Minibinder variants against a DUF4265 domain-containing protein

A loop phenylalanine is the most distinctive residue of this site on the target, a DUF4265 domain-containing protein from Bacillales. The site also includes a strand edge available for backbone pairing and another phenylalanine on a separate loop. All structures and outcomes here come from a predictive model, and real binding may differ.

Target sequence: MDHRIWLNGMEVFFVPGTVGLHICFDKRGREIEVLDVTPVAQGKYRIEETPIFNPCIALGDIIRVEEKQGIAYYVETVQKSGYVRYAWLLSKEAAVSREIHEFKQRITEHKGRWEQIFGGLLVIHLSKHSGVDVEAEMALILKRFEI

Starting minibinder, 94 residues: RAKVRLVREEETVEDGVRIETNVFVFEDDDNGNRVVVRKIRTGDSLRIIITVYDDDGDELLRLTTDAKVSPFLSRDDIRDSAQDMAEDSLDVVR

The predicted pose of the binder on its target:
């Protein structure tokens, strides 16, 4: 159950049981993404946040890690969630468009998640059973920005 | 937010396979950290590799992601997104 907490005049959403985990995907400790996770067993975590940088994991996956010096080294995905990752690099015009804004709302209405970073990198996670053809709908939107 | 300066831009196409690589190098004006943004394009698929170095040349951070790109995305859009990536990744290491 989600709770709202007010801290110093700011509204803060708190999801009980999640922690920020520094997850590393290379042996040298350089490819790190920090994601909210829920511990499910020793060294095993469920991903609670949309991954941006490492397409080998998805929202809702359970992963196994080996922890060293405050860094959790990714070993394997032990259970897949069924969320599918989509990502586009958008033009600045498309990224601020009404059509993309409305599409983001549609993703949320179908229990998906999206993140937009770097101005125009849009990453979407949505269940393969949602009934939304993300690639087809995005293709129609992007056709409007052909020049 | 970090203020960056584009230091170098390169484009290569590999023989026998149409892989287009654009490399952008930015410097952080405040501390001399550098960001290399590599965009490796095959058709409508794009791999983005962002590497942050300190002023001694030691690698601080590497981020890799994959995305699709419209064939109509302008070169200015490609360069502007690389600058946004550099600025945001430098903020992560500060």
């Amino acid at each position: 159950m989600d709770h709202r907490i007010w801290l110093n005049g700011m509204e803060v959403f708190f999801v009980p049981g999640t922690v920020g985990l520094h997850i590393c995907f290379d042996k040298r400790g350089r490819e790190i993404e920090v994601l909210d996770v829920t511990p499910v067993a020793q060294g095993k975590y469920r991903i609670e946040e949309t991954p941006i940088f490492n397409p080998c994991i998805a929202l809702g996956d359970i992963i196994r890690v080996e922890e060293k010096q405050g860094i959790a080294y990714y070993v394997e995905t032990v259970q897949k969630s069924g969320y599918v990752r989509y990502a586009w690099l958008l033009s600045k015009e498309a990224a601020v468009s009404r059509e993309i804004h409305e599409f983001k709302q549609r993703i949320t209405e179908h229990k998906g998640r999206w993140e937009q970073i770097f101005g125009g990198l849009l990453v979407i996670h949505l269940s393969k059973h949602s009934g939304v053809d993300v690639e087809a709908e995005m293709a129609l939107i992007l056709k409007r920005f052909e020049i | 937010r970090a203020k960056v300066r584009l230091v170098r831009e390169e484009e290569t196409v590999e023989d026998g396979v149409r892989i287009e690589t654009n490399v952008f190098v930015f410097e952080d004006d405040d501390n001399g950290n550098r960001v290399v943004v590599r965009k490796i394009r095959t058709g409508d698929s794009l791999r983005i590799i962002i590497t942050v170095y300190d002023d001694d040349g030691d690698e601080l951070l590497r981020l890799t992601t994959d995305a699709k790109v419209s064939p109509f995305l302008s070169r200015d859009d490609i360069r502007d997104s690389a600058q946004d990536m550099a600025e945001d990744s430098l903020d992560v290491v500060r």

At the start, the binder's helix lies against target Phe118, while its fifth strand runs past target Phe53 and pairs with target Ala87 and Leu89. Each step mutates the template, the best-ranked binder so far.

Step 1 makes Gln83Glu and Asp84Glu in the helix, and the ranking hardly moves. Position 83 has no lasting contact with the target in either form. Glu84 stays against target Phe118 and adds a hydrogen bond to the backbone of target Gly119, with no net benefit.

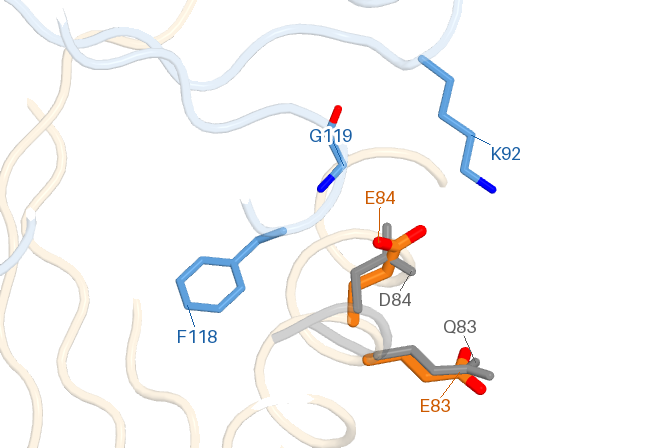
Gln83Glu and Asp84Glu near target Lys92, Phe118 and Gly119, with old side chains gray, new ones orange and target residues blue. Dashes in these pictures mark polar contacts in a single prediction; some don't hold up in repeat predictions, and the text doesn't count them.

Step 2, Thr65Ser in the fifth strand with Asp77Glu in the helix, ranks worse. Ser65 keeps the hydrogen bonds to target Ile52 and Arg85 and the contact with target Phe53, and Glu77 still meets target Ser91. The contacts do not explain the loss, though serine's lower strand propensity could contribute.

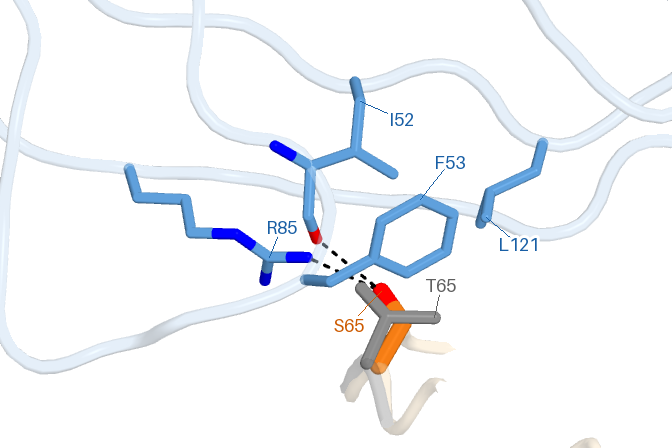
Thr65Ser with target Ile52, Phe53, Arg85 and Leu121.

With Leu63Val and Thr64Leu in step 3, computed binding goes down sharply. Both lie in the fifth strand, where Val63 still touches target Phe53 and position 64 only grazes the surface. The shorter valine may cover the aromatic ring less well, but the two effects cannot be separated.

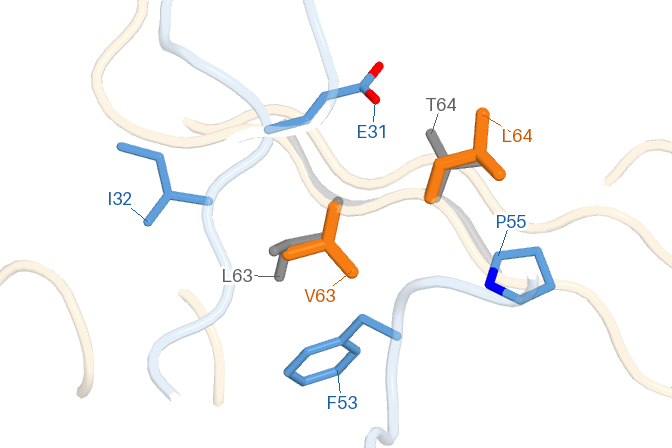
Leu63Val and Thr64Leu beside target Glu31, Ile32, Phe53 and Pro55.

The loop mutations of step 4, Glu59Arg and Val69Phe, are strongly disfavored by the calculation. Arg59 puts a positive charge beside target Arg30, and binder Arg62 loses its backbone hydrogen bond to that residue. Repulsion is a plausible cause, although Phe69 also gives up valine's faint contact with target Leu89.

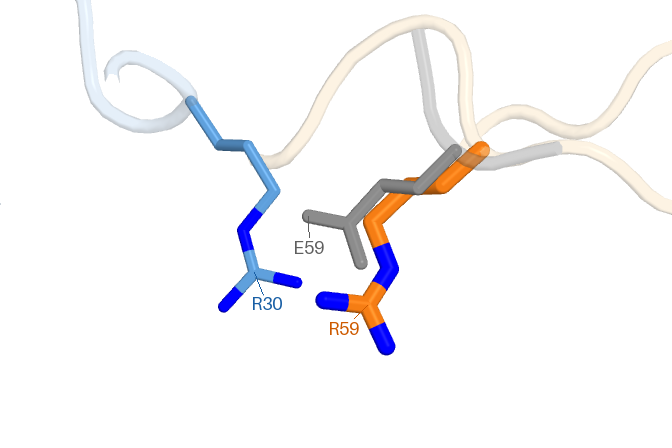
Glu59Arg next to target Arg30.

Step 5 puts Phe72Asp and Leu73Val in the loop before the helix, and predicted binding is stronger. Where Phe72 leaned on target Glu146, Asp72 hydrogen-bonds to target Ser91 and touches target Phe145, despite the nearby negative charge of target Glu93. Val73 adds target Leu90 to the old contacts, and binder Ser70 gains a backbone hydrogen bond with target Leu89. The smaller side chains may let the loop settle closer. Both enter the template.

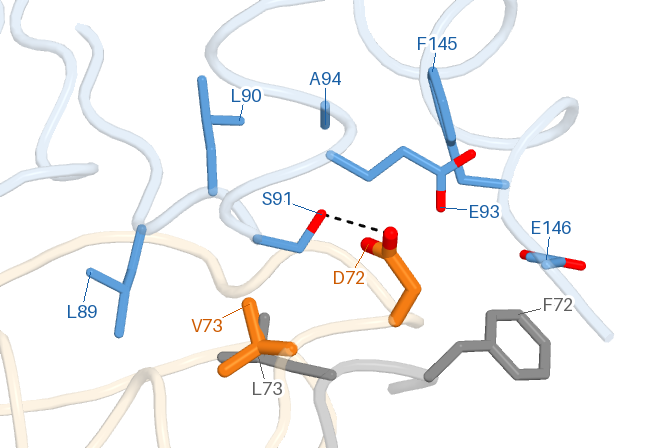
Phe72Asp and Leu73Val among target Leu89, Leu90, Ser91, Glu93, Phe145 and Glu146.

In step 6, Leu61Trp and Asp77Tyr rank far worse. Strand position 61 remains at the fringe of target Arg30 and Ile32. Tyr77 spreads from target Ser91 onto its neighbors, but binder Val73 loses target Leu89, and binder Asp80 loses its salt bridge to target Lys92. The ring may be displacing more useful interactions.

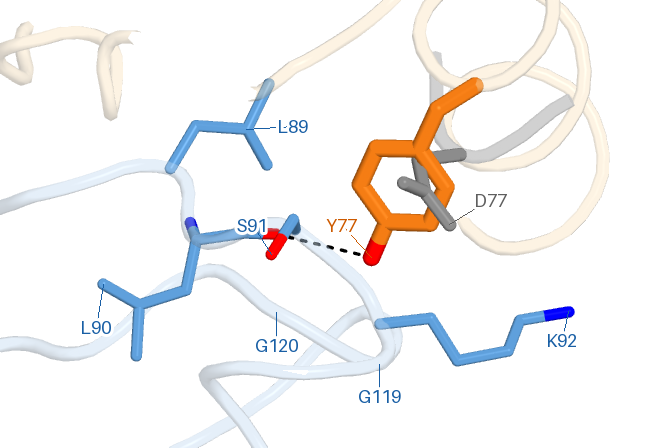
Asp77Tyr with target Leu89, Leu90, Ser91 and Lys92.

Step 7 combines Ala67Val and Pro71Arg, and computed binding goes up. In the fifth strand, Val67 keeps alanine's contacts with target Ala87 and Trp88 and also reaches target Leu121, plausibly filling hydrophobic space. In the loop, Arg71 retains target Glu146 but not Leu142, and binder Ser70 loses its backbone hydrogen bond. Neither mutation is tested alone, and both are carried forward.

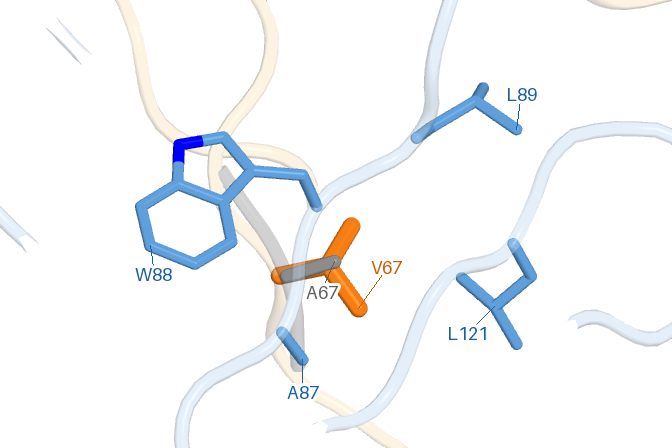
Ala67Val with target Ala87, Trp88, Leu89 and Leu121.

Asp88Leu, in step 8, leaves predicted binding about the same. Either side chain rests on target Phe118, so a more hydrophobic partner for the ring seems to offer little at this helix position. The template keeps aspartate.

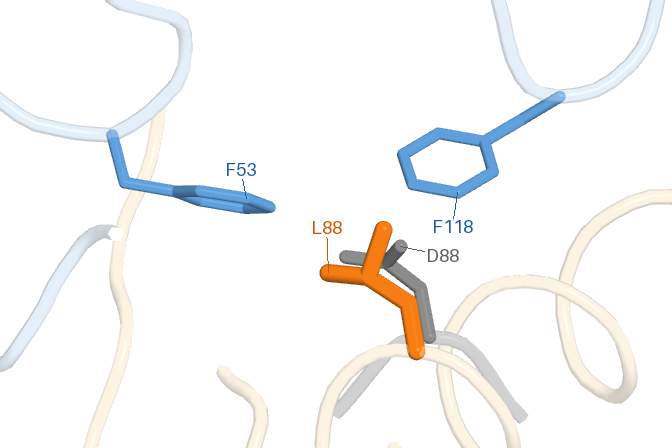
Asp88Leu near target Phe53 and Phe118.

Step 9 introduces Lys68Ile and Val73Pro and ranks far worse. The model cannot place this variant reliably, so its contacts are unknown. In the template, Lys68 pairs its backbone with target Ala87 and Leu89, lies along target Trp88 and forms a salt bridge with target Glu135. Isoleucine cannot make that bridge, and proline may distort the loop where Val73 covers target Leu89 through Ser91. Either could be responsible.

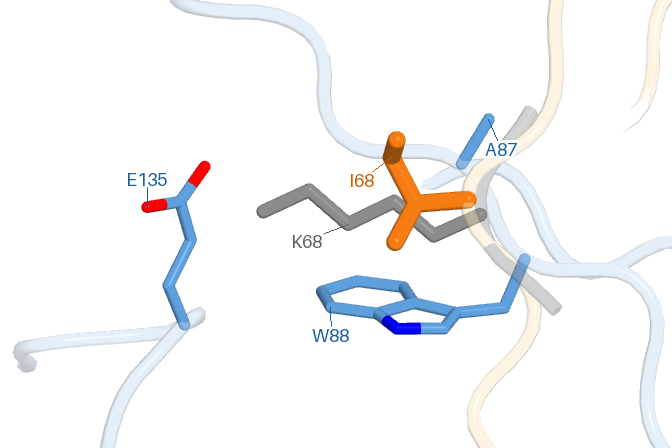
Lys68Ile laid onto the template's pose, with target Ala87, Trp88 and Glu135.

Lys39Ala, in step 10, is favored by the calculation and joins the template. This third-strand position has no persistent target contact before or after, so the effect is presumably indirect. Elsewhere, binder Arg71 gains a backbone hydrogen bond to target Glu146, binder Asp77 a salt bridge with target Lys92, and binder Ile78 a contact with target Leu89.

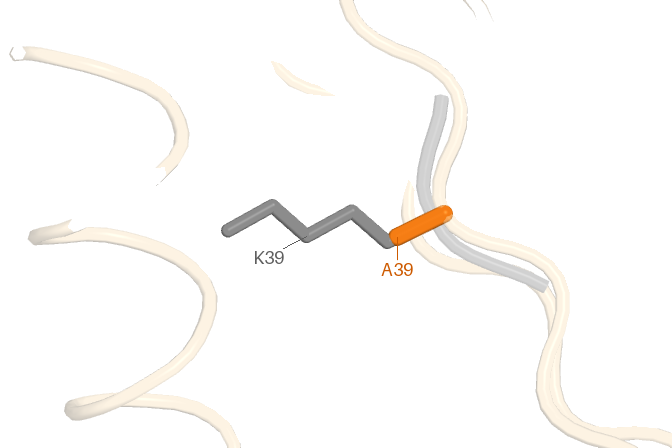
Lys39Ala, with no target residue close enough to draw.

Step 11 pairs Val35Ala with Val92Phe, and computed binding holds level. Position 35, in the third strand, stays clear of the target. Near the helix end, Phe92 extends valine's contact with target Val34 to target His22 and Ile32. The wider coverage brings the pair no advantage, and neither is kept.

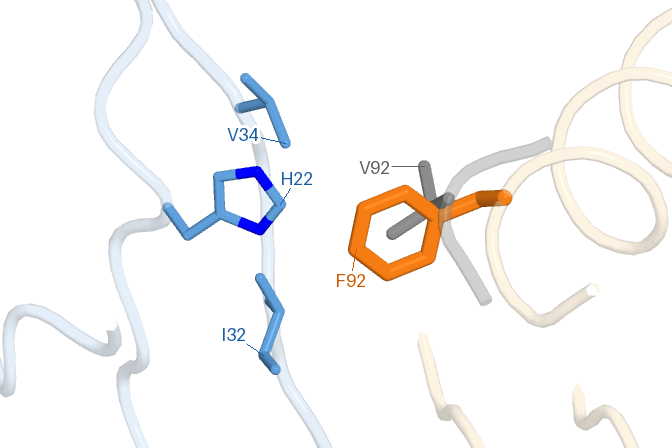
Val92Phe with target His22, Ile32 and Val34.

Leu60Glu and Asp72Val, in step 12, rank alongside the template. Strand position 60 only brushes target Gly29 and Arg30 in either form. Val72 gives up the hydrogen bond to target Ser91 and sits against target Phe145 and Glu146. It also removes a negative charge near that glutamate, so the effects may cancel.

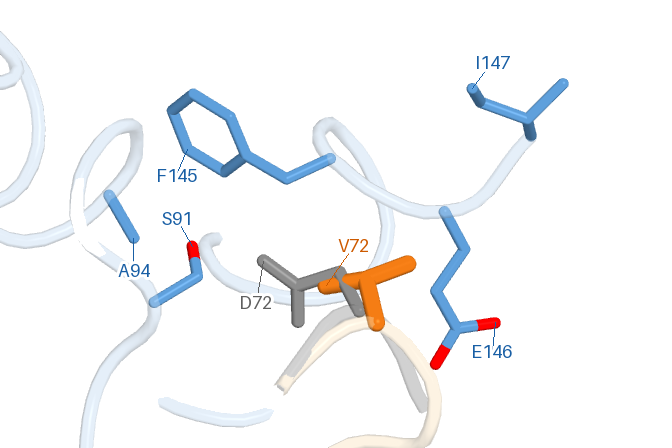
Asp72Val near target Ser91, Ala94, Phe145 and Glu146.

Step 13 makes Val17Gly, and the design ranks better, becoming the template. Neither residue engages the target from this loop, and the contacts offer no explanation. Glycine may ease a turn in the binder's own fold.

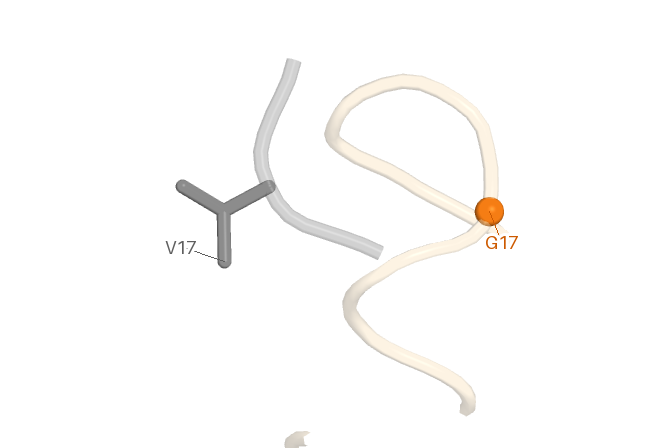
Val17Gly, with the old binder laid onto the new pose and no target residue near enough to draw.

With the helix mutations Asp76Trp and Met85Val in step 14, predicted binding is weaker. Trp76 loses aspartate's glancing contact with target Lys92, and the salt bridge from binder Asp77 to that lysine disappears. Val85 still touches target Phe118, but it is shorter than methionine and less suited to a helix. Either change may account for the drop.

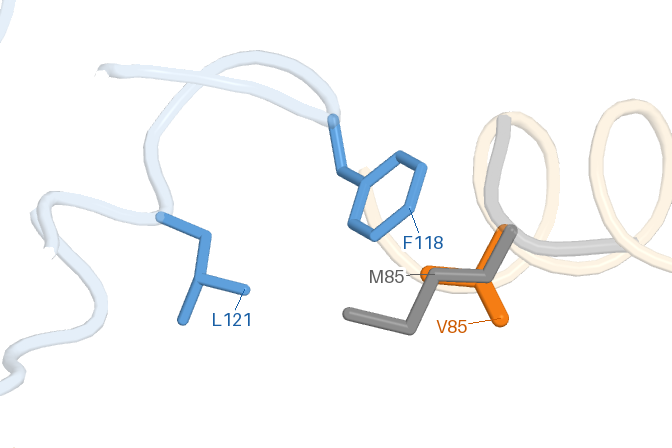
Met85Val beside target Phe118 and Leu121.

Step 15, Val67Met with Asp84Glu, makes little difference to the ranking and is not adopted. Met67 keeps valine's contacts and adds target Leu89, suggesting room for a longer hydrophobic side chain. Glu84 meets target Phe118 and Gly119 just as Asp84 now does.

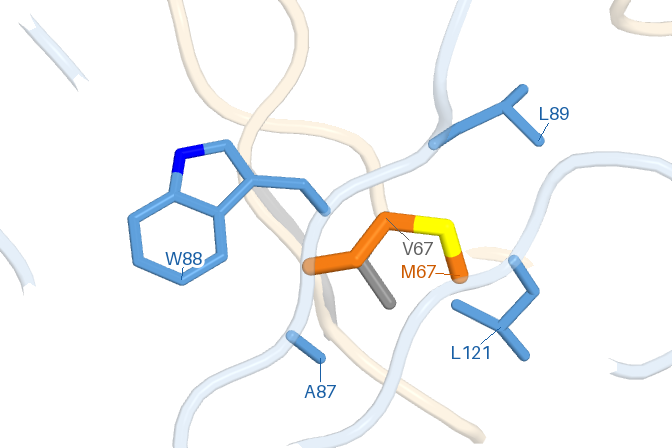
Val67Met with target Ala87, Trp88, Leu89 and Leu121.

After Asp72Glu in step 16, computed binding is essentially unchanged. Glu72 touches target Ser91 and Phe145 without aspartate's hydrogen bond, and its charge comes near target Glu146, which binder Arg71 no longer contacts. The loop appears to tolerate this, and Asp72 stays.

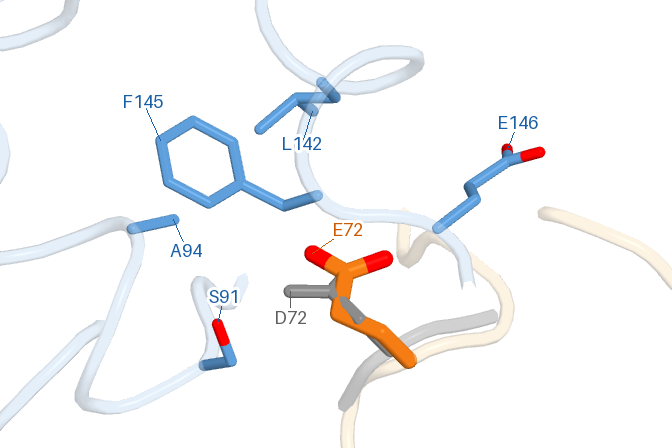
Asp72Glu among target Ser91, Ala94, Leu142, Phe145 and Glu146.

Step 17, Asp88Asn, is neither favored nor disfavored by the calculation, and the template stands. Asparagine lies against target Phe118 as aspartate and leucine do, which suggests that charge matters little here.

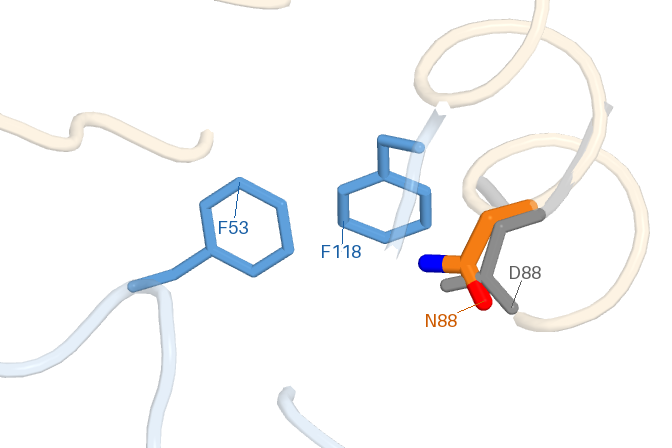
Asp88Asn near target Phe53 and Phe118.

The best design overall is the one from step 13, carrying Val17Gly, Lys39Ala, Ala67Val, Pro71Arg, Phe72Asp and Leu73Val. It ranks far better than the start, and its interface is predicted with confidence.

Final sequence: RAKVRLVREEETVEDGGRIETNVFVFEDDDNGNRVVVRAIRTGDSLRIIITVYDDDGDELLRLTTDVKVSRDVSRDDIRDSAQDMAEDSLDVVR

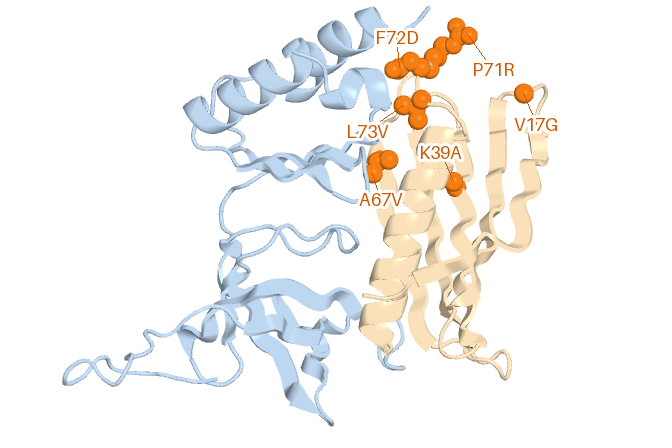
The whole final complex, with the target pale blue, the binder pale orange and side chains that differ from the start as orange spheres.

Against this target, the predictions favor a binder strand that combines backbone pairing with hydrophobic cover. Binder Arg62 pairs with target Arg30 and binder Lys68 with target Ala87 and Leu89, while binder Leu63 and Thr65 cover target Phe53. Valine or methionine at binder position 67 reaches target Leu121. In the following loop, Asp72 with Val73 is preferred to the bulkier starting pair, although position 72 also accepts valine or glutamate.

On the helix, the favored design holds Met85 against target Phe118 and the acidic Asp77 and Asp80 beside target Lys92. Binder position 84 takes either acid, and 88 accepts charged, polar or hydrophobic residues. Away from the interface, alanine at 39 and glycine at 17 each improve predicted binding.

The disfavored changes all come in pairs, so individual blame is tentative. The predictions argue against a positive charge beside target Arg30, shorter side chains at binder positions 63, 65 and 85, bulky aromatics at 76 and 77, and isoleucine at 68 together with proline at 73.